# Editing an antibody against a DUF4325 domain

The target, a DUF4325 domain-containing protein from unclassified Bdellovibrionales: MIIRLVEIAGEFCTRRNMPALAEIKKILVEKLEKQEPVEISTAGVKILTPSFIDELIPDLINQYGEEKVTSLISFNPPLEGFLKEQISRGVKNRKPR

The starting antibody Fv, with heavy and light variable domains: VH: EVQLEQSGAELMKPGASVKISCKATGYSVTEYDTEWIKQRPGHSLEWIGEIDAEFGLLYYNEKVKGKVTFTADASSNTAYMQLSSLTSEDSAVYYCARDSKAIDYWGQGTTLTVSS VL: DIELTQSPATLSVTPGDSVSLSCRASQSVGENFHWYQQKSHESPRLLIKYASTLASGIPSRFSGSGSGTDFTLSINSVETEDFGVYFCQQFWETPLTFGGGTKLDIK

Co-folded model of the target and the binder:
């Protein structure tokens, strides 16, 4: 399955569109539960912020484990630089002290 | 160690403009969004809007569109809010605040008094 | 805009009492909801994020619950430093909006 971010969240994927994030997260949860792969396409997106990624991916990693999430959920093109680092920071920020 | 320090109180006349500064310490203004919030005496908090300084994204409450302008300067680590065409309805305390996942650090507030 | 209605407007209690403050949203916000405390002459302080997660440095006597439209902030055994005004906030959609506040007063 391919999720096209631009169709759900628009050209500016930010934390201020929680309805889009909730819709995407619902799909990802369903696919993770069924162990079915999903690709997230960023085609047509002009801005994808670290806050958008932080609202979407770290909670899934905490709930399902990093191995399951990374094997079933992919980005096209792959996440690079500070967005990939935001996932790691988001996971750490959700842990107890 | 995270701190937001706002510029001091302002006494202004109707029709003037004012620029309130918000200097961040302990983080970069490009790492987190800066929120601007208004509070009139005895009233609740009113969201004015926010700036994402890294991506140049601006969100204004529709009620203040055309009155307010947000800017940020990464070299001084300072965010700014400019209010134009001041009226007595603009008299309030204005807060800047950091938004990471919630509005977790607030400036001390800047009191604006608009009187003739 | 999503309207948040807080009740009661004022709540008078004696230190040691346990209390609950209510906030109702005009439409579902899921758990995209925060609580803040503002003491007299101070800036607001974050108490609860995402409806139920205690913010850093906040005493465990504070707790939050609810999802959708109905939210509750609970204070177990109120202490003297807890008096002030409590605001709810939604971040489901822009504009971000706050409730009118509940003032917690000493009886």
């Amino acid at each position: 399955m391919i999720i096209r971010l631009v169709e759900i969240a628009g050209e500016f994927c930010t934390r201020r569109n929680m309805p889009a994030l909730a819709e995407i997260k619902k799909i990802l949860v369903e696919k993770l539960e069924k162990q079915e792969p999903v690709e997230i396409s960023t085609a047509g997106v002009k801005i994808l912020t670290p806050s958008f990624i932080d609202e979407l991916i770290p909670d899934l990693i905490n709930q399902y484990g990093e191995e399951k999430v990374t094997s079933l959920i992919s980005f096209n093109p792959p996440l690079e630089g500070f967005l990939k680092e935001q996932i790691s920071r988001g996971v750490k920020n959700r842990k107890p002290r | 160690e995270v701190q937001l320090e706002q510029s001091g109180a302002e006494l202004m006349k109707p029709g003037a403009s004012v620029k309130i500064s918000c200097k961040a310490t302990g983080y970069s203004v490009t790492e987190y969004d800066t929120e601007w919030i208004k509070q009139r005496p005895g009233h609740s908090l009113e969201w004015i809007g926010e700036i994402d300084a890294e991506f140049g994204l601006l969100y204004y409450n529709e009620k203040v569109k055309g009155k307010v302008t947000f800017t940020a300067d990464a070299s001084s680590n300072t965010a700014y809010m400019q209010l134009s065409s001041l009226t007595s309805e603009d008299s309030a305390v204005y807060y800047c605040a950091r938004d990471s996942k919630a509005i977790d650090y607030w400036g001390q507030g800047t009191t604006l008094t608009v009187s003739s | 805009d999503i309207e948040l209605t807080q009740s009661p407007a004022t709540l008078s209690v004696t230190p040691g009492d346990s209390v609950s403050l209510s906030c109702r949203a005009s439409q579902s916000v899921g758990e995209n909801f925060h609580w803040y405390q503002q003491k007299s002459h101070e800036s607001p302080r974050l108490l609860i994020k995402y409806a139920s997660t205690l913010a850093s440095g906040i005493p465990s006597r504070f707790s939050g619950s609810g999802s959708g439209t109905d939210f509750t902030l609970s204070i177990n055994s109120v202490e003297t430093e807890d008096f002030g005004v409590y605001f709810c906030q939604q971040f489901w959609e822009t504009p971000l909006t706050f409730g009118g506040g509940t003032k917690l007063d000493i009886k």

In the starting model, target R16 lay among heavy E35, E50, Y59 and D99 and light T94 and L96, with heavy D99 also reaching R15. The light chain covered the target's helical M18, P19 and A22, while CDR-H2 rested on I47, T49, P50 and F82. Target D54, E55 and R94 added further charges to the site.

Every structure and binding effect here, however plausible, was computed rather than measured. Each mutant was built on and compared with the best design so far, called the reference. Numbering runs sequentially along each chain, and residues not marked heavy or light belong to the target.

## Heavy D99E

Heavy D99E increased predicted affinity and became the reference. In CDR-H3, both the old aspartate and the new glutamate formed salt bridges with R15 and R16. Glutamate's extra methylene may have let it reach the arginines more comfortably, though the contacts alone did not explain the gain.

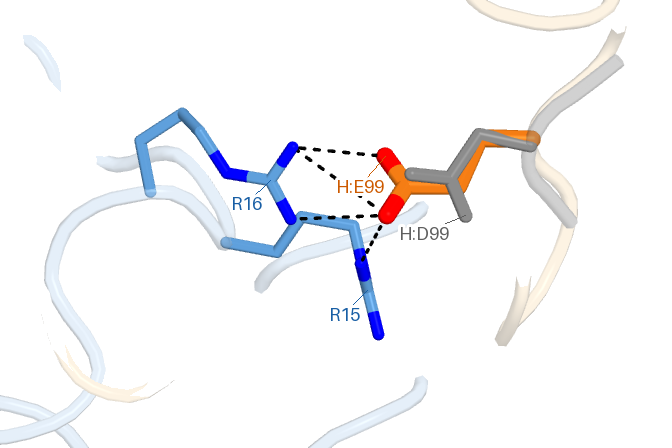
Heavy D99E beside target R15 and R16, with the old side chain gray, the new one orange and target residues blue. Here and below, any dashes link polar atoms that lie close in one sampled model; only those that persist from model to model count as bonds in the text.

## Heavy Y32D and Y59I

The mutant combining heavy Y32D and Y59I scored below the reference. In CDR-H1, heavy Y32 had only grazed R89, and aspartate found no lasting partner. In CDR-H2, isoleucine still leaned on R16 but lacked the hydroxyl for tyrosine's hydrogen bond to T14. The salt bridge from heavy E99 to R15 also disappeared. Either edit could have been responsible.

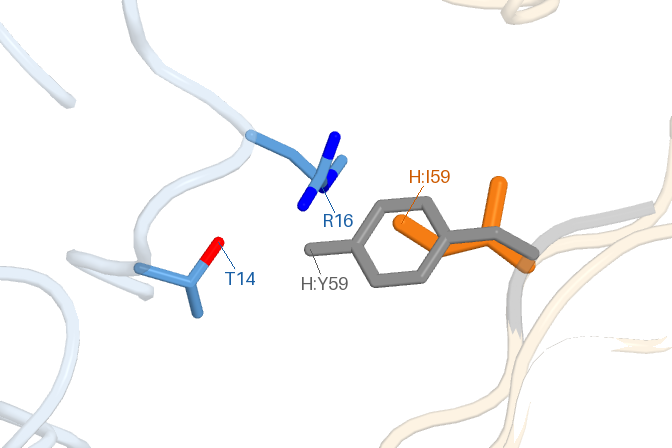
Heavy Y59I with target T14 and R16.

## Heavy K101E

With heavy K101E, predicted affinity decreased. This CDR-H3 lysine had paired with D54 and made a backbone hydrogen bond to R15, but sat near the positive R94. Glutamate gave up both bonds, formed a salt bridge with R94 and ended up close to the negative D59. On this mixed surface, reversing the charge seemed to exchange one repulsion for another.

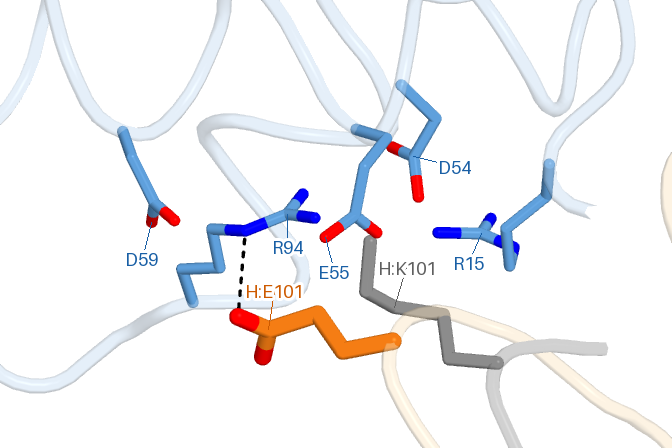
Heavy K101E among target R15, D54, E55, D59 and R94.

## Heavy F55L and S100P

Together, heavy F55L and S100P came out far behind in the prediction. Heavy F55 in CDR-H2 had rested on I47, T49 and P50, while heavy S100 in CDR-H3 had only brushed R15. The mutant could not be placed reliably on the target, so its contacts were unknown. Proline may have distorted the loop, or leucine may have fitted poorly.

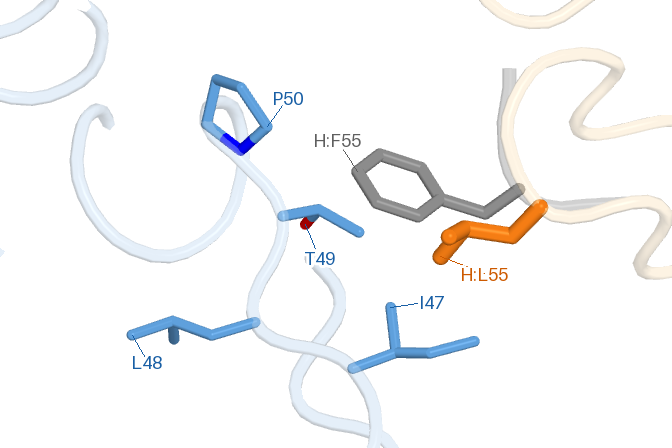
Heavy F55L, laid onto the reference's pose, with target I47, L48, T49 and P50.

## Heavy F55Q

Heavy F55Q alone scored far below the reference. Glutamine lay against I47 and F82 and hydrogen-bonded to the L48 backbone, but no longer packed against T49 or P50. New CDR-H1 contacts with R89 and N93 did not make up the difference. A polar amide was probably a poor match for this largely nonpolar patch.

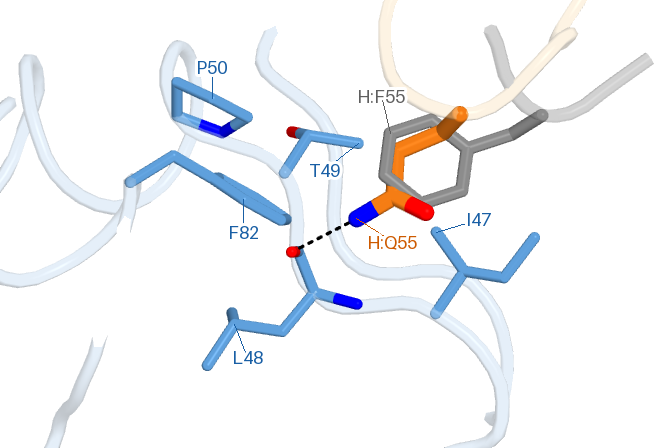
Heavy F55Q with target I47, L48, T49, P50 and F82.

## Light F91I

Predicted affinity decreased with light F91I. The CDR-L3 phenylalanine had packed against M18, which isoleucine scarcely reached. Methionine sits well against aromatic rings, and the shorter, branched side chain probably left that surface less well covered.

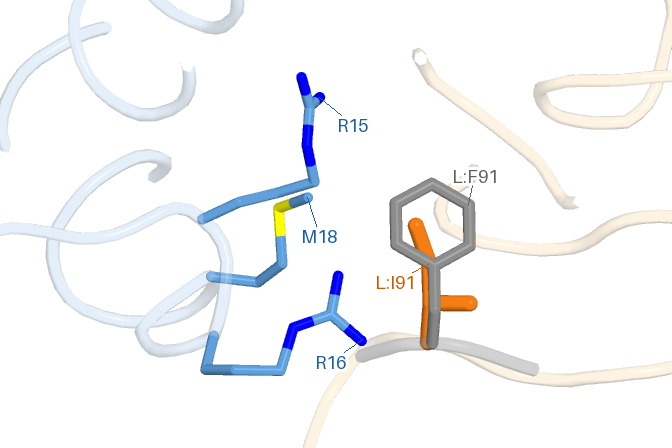
Light F91I near target R15, R16 and M18.

## Heavy E50W and light L96E

Pairing heavy E50W with light L96E caused a large decrease in predicted affinity. Tryptophan in CDR-H2 still touched R16 but could not keep glutamate's salt bridge. In CDR-L3, the new glutamate traded leucine's packing for a salt bridge to the same arginine, and heavy D33 supplied another. Meanwhile, heavy Y59 lost hold of T14 and R16. The placement of groups around R16 apparently mattered more than simply having acids nearby.

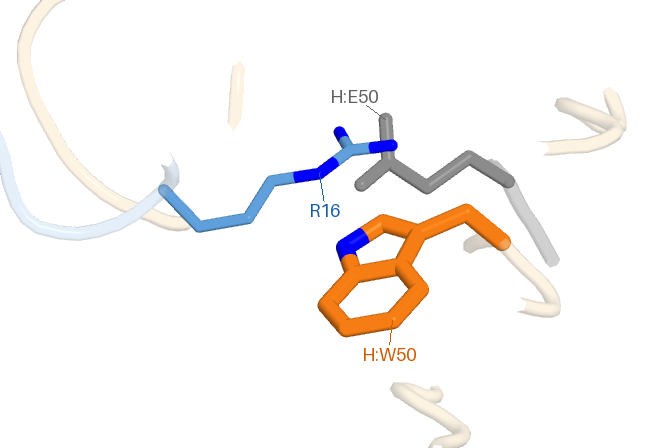
Heavy E50W beside target R16.

## Light Y50N

Light Y50N came out behind in the prediction. From CDR-L2, tyrosine had hydrogen-bonded to R15 and E55, whereas asparagine made no persistent contact. Light N32 also slipped off M18. Asparagine can form hydrogen bonds, but it was probably too short to make them across this gap.

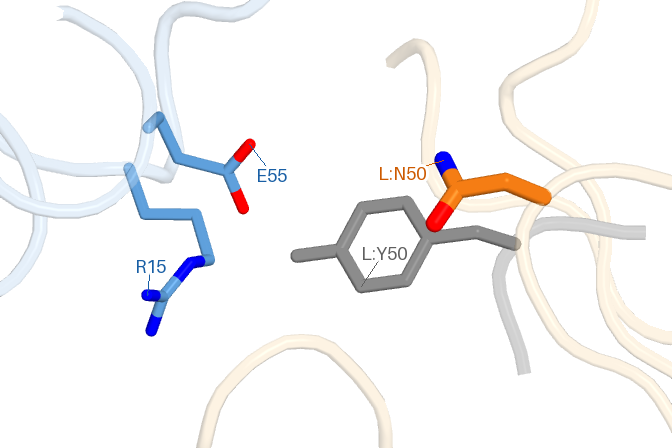
Light Y50N with target R15 and E55.

## Heavy D52Y and F55Y

A mutant with heavy D52Y and F55Y, both in CDR-H2, scored below the reference. Heavy Y52 packed against T49 and P50, where aspartate had only skimmed T49, and heavy Y55 kept phenylalanine's partners. However, heavy E99, heavy K101 and light Y50 all lost their bonds to R15. The added bulk may have shifted the antibody at the expense of contacts elsewhere.

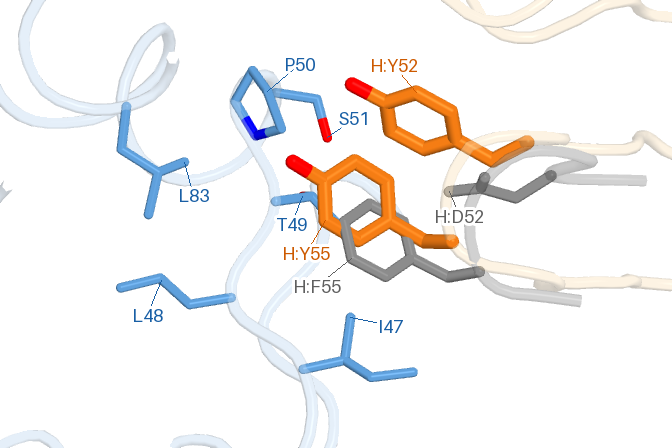
Heavy F55Y and D52Y with target I47, L48, T49, P50, S51 and L83.

## Heavy E99D and light F91V

Heavy E99D with light F91V scored far below the reference. Back at aspartate, heavy position 99 kept its salt bridge to R16 but lost the one to R15. Valine hardly met M18, which phenylalanine had covered. Both shortenings agreed with the earlier single edits at these positions, so each plausibly contributed.

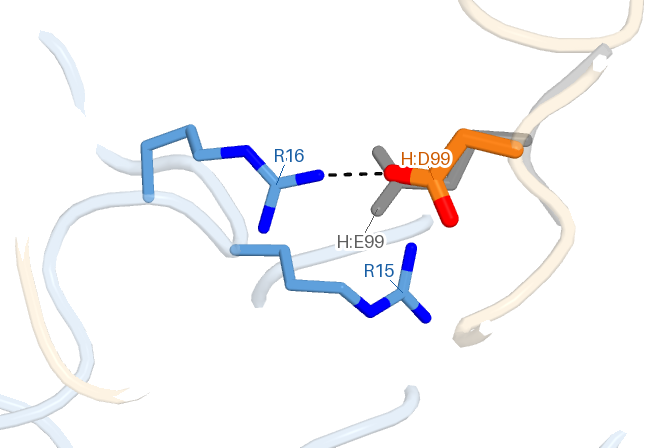
Heavy E99D beside target R15 and R16.

## Heavy E54M and K101Q

The combination of heavy E54M and K101Q came out ahead in the prediction and became the reference. In CDR-H2, heavy E54 had lacked a stable partner, but methionine settled onto the nonpolar P50 and F82. Glutamine kept lysine's packing against R94 without the repulsion, while giving up the bonds to D54 and R15. Elsewhere, heavy E31 formed a salt bridge with R89 and heavy Y32 hydrogen-bonded to N93. New packing and charge relief were both reasonable explanations, but neither edit was tested alone.

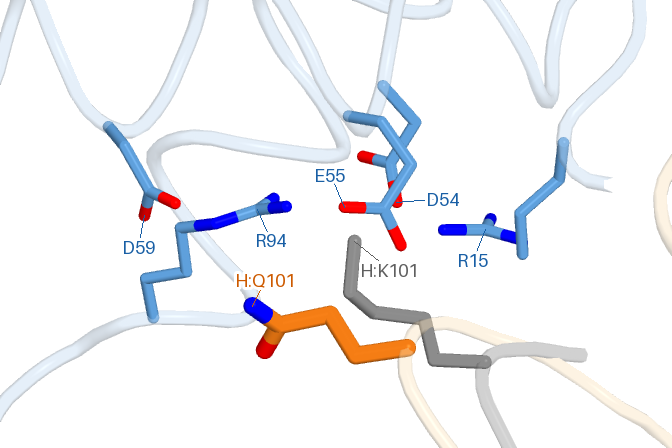
Heavy K101Q among target R15, D54, E55, D59 and R94.

## Light T94I

Light T94I left predicted affinity about unchanged, and threonine was kept. Both side chains packed against R16 from CDR-L3. The contact apparently needed no hydroxyl and gained little from a larger nonpolar group.

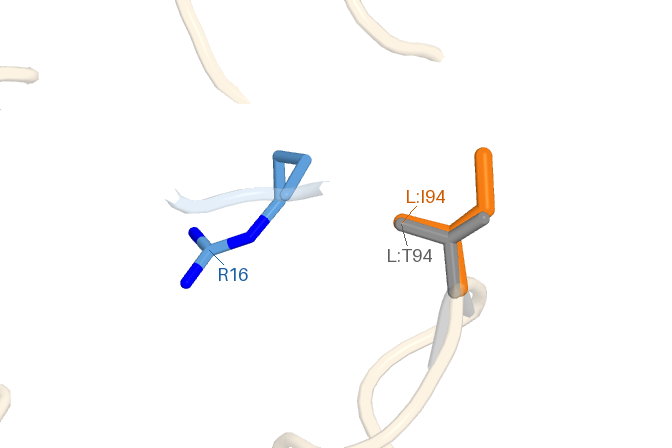
Light T94I next to target R16.

## Heavy S100N and light W92L

Predicted affinity decreased sharply with heavy S100N and light W92L. Heavy S100 had by now acquired a backbone hydrogen bond to R15, which asparagine lost while only brushing D54 and N93. In CDR-L3, tryptophan had spanned M18, P19 and A22, but leucine merely grazed M18 and P19. Heavy E35 also lost its salt bridge to R16. Removing the broad ring was a likely cost, though it could not be separated from the other edit.

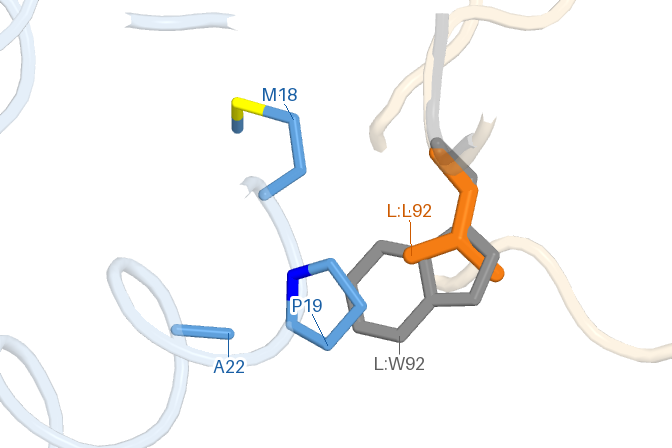
Light W92L with target M18, P19 and A22.

## Light N32L and F91V

Light N32L and F91V together finished far behind in the prediction. Leucine in CDR-L1 packed against M18, which asparagine had only skimmed, but valine lost phenylalanine's packing there. Light W92 also came away from M18 and A22, and heavy E35 from R16. Leucine seemed unable to stand in for the ring, which may also have supported its neighbors.

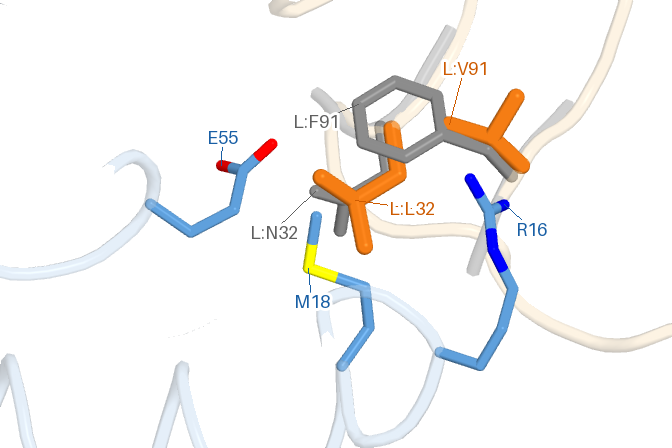
Light F91V and N32L with target R16, M18 and E55.

## Heavy E50Y and M54N

The mutant carrying heavy E50Y and M54N scored far below the reference. Like tryptophan earlier, tyrosine touched R16 without a salt bridge, and heavy D33 again stepped in. Asparagine lost methionine's packing against P50 and F82, and heavy Y59 lost its hydrogen bond to T14. With both a charge pair and a nonpolar contact removed, the decline could not be assigned to one edit.

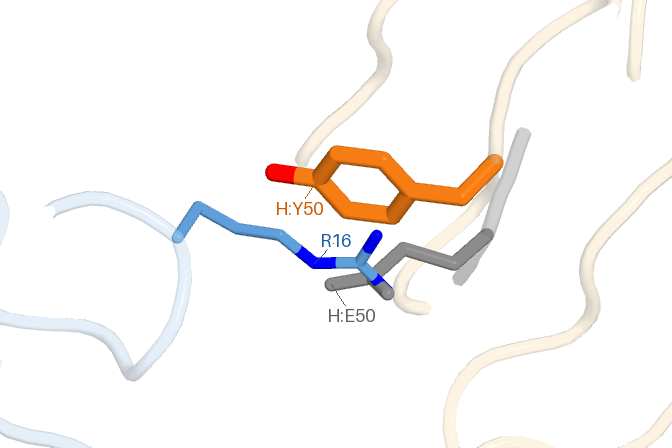
Heavy E50Y beside target R16.

## Heavy E31D and F55V

Heavy E31D with F55V increased predicted affinity, and both edits were carried forward. In CDR-H1, aspartate kept glutamate's packing and salt bridge with R89. Valine retained I47 and F82 but let go of T49, while heavy L57 eased off I47. The contacts offered no clear reason for the gain. With heavy M54 now covering P50 and F82, a small nonpolar neighbor may have been sufficient.

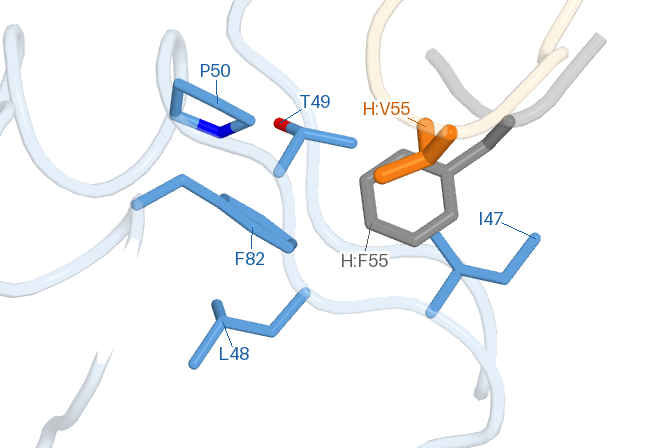
Heavy F55V with target I47, L48, T49, P50 and F82.

## Light S56G

Light S56G scored level with the reference and was not kept. The CDR-L2 serine had made only glancing contact with R97, and glycine made none that lasted. There seemed little to lose at this edge of the site.

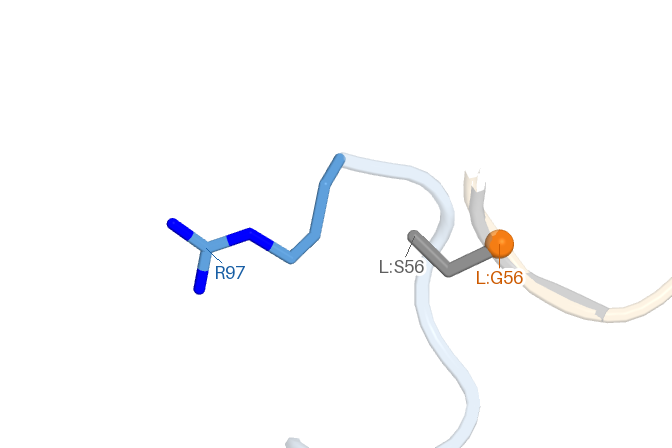
Light S56G near target R97.

## Heavy L57W and light N32S

With heavy L57W and light N32S, predicted affinity stayed about the same, so the reference stood. Tryptophan in CDR-H2 packed against F12, T14 and I47, which leucine had only brushed. Serine loosened the contact that light N32 made with M18 in this reference, and heavy E35 lost its salt bridge to R16. Gains and losses may have cancelled, or neither edit may have mattered much.

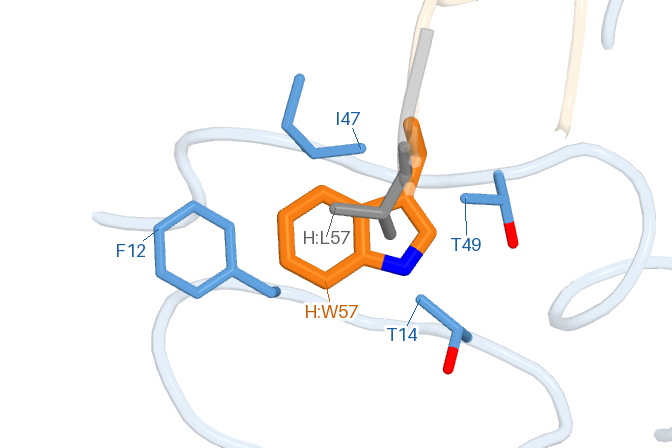
Heavy L57W with target F12, T14, I47 and T49.

## The final design

The best design carried heavy E31D, E54M, F55V, D99E and K101Q, with the light chain unchanged. It scored far above the starting antibody, and its interface was predicted with confidence.

Its sequence: VH: EVQLEQSGAELMKPGASVKISCKATGYSVTDYDTEWIKQRPGHSLEWIGEIDAMVGLLYYNEKVKGKVTFTADASSNTAYMQLSSLTSEDSAVYYCARESQAIDYWGQGTTLTVSS VL: DIELTQSPATLSVTPGDSVSLSCRASQSVGENFHWYQQKSHESPRLLIKYASTLASGIPSRFSGSGSGTDFTLSINSVETEDFGVYFCQQFWETPLTFGGGTKLDIK

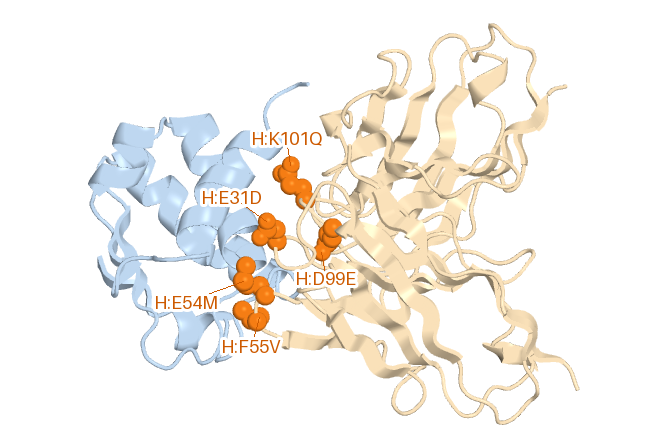
The final complex, with the target pale blue, the binder pale orange and side chains that differ from the start as orange spheres.

## What this target wants

The predictions favored an acidic cradle for R16, made of heavy E35, E50 and E99 and lined by heavy Y59, light T94 and light L96. Glutamate was preferred to aspartate at heavy 99. They also favored aromatic rings at light 91 and 92 over the M18 helix, and a tyrosine at light 50 long enough to reach E55.

The best-scoring design met I47, P50 and F82 with nonpolar side chains, methionine at heavy 54 and valine at heavy 55. It also placed an acid at heavy 31 against R89 and a neutral glutamine at heavy 101 beside R94. These choices arrived in pairs, so their individual worth remained uncertain.

The predictions argued against glutamine at heavy 55, glutamate at heavy 101, and shrinking light Y50 or F91. Mutants with an aromatic at heavy 50, a replacement for heavy S100 or a smaller residue at light 92 also fared badly, though always alongside another edit. Extra contacts were no guarantee of higher predicted affinity, especially when the existing ones around R15, R16 and M18 were disturbed.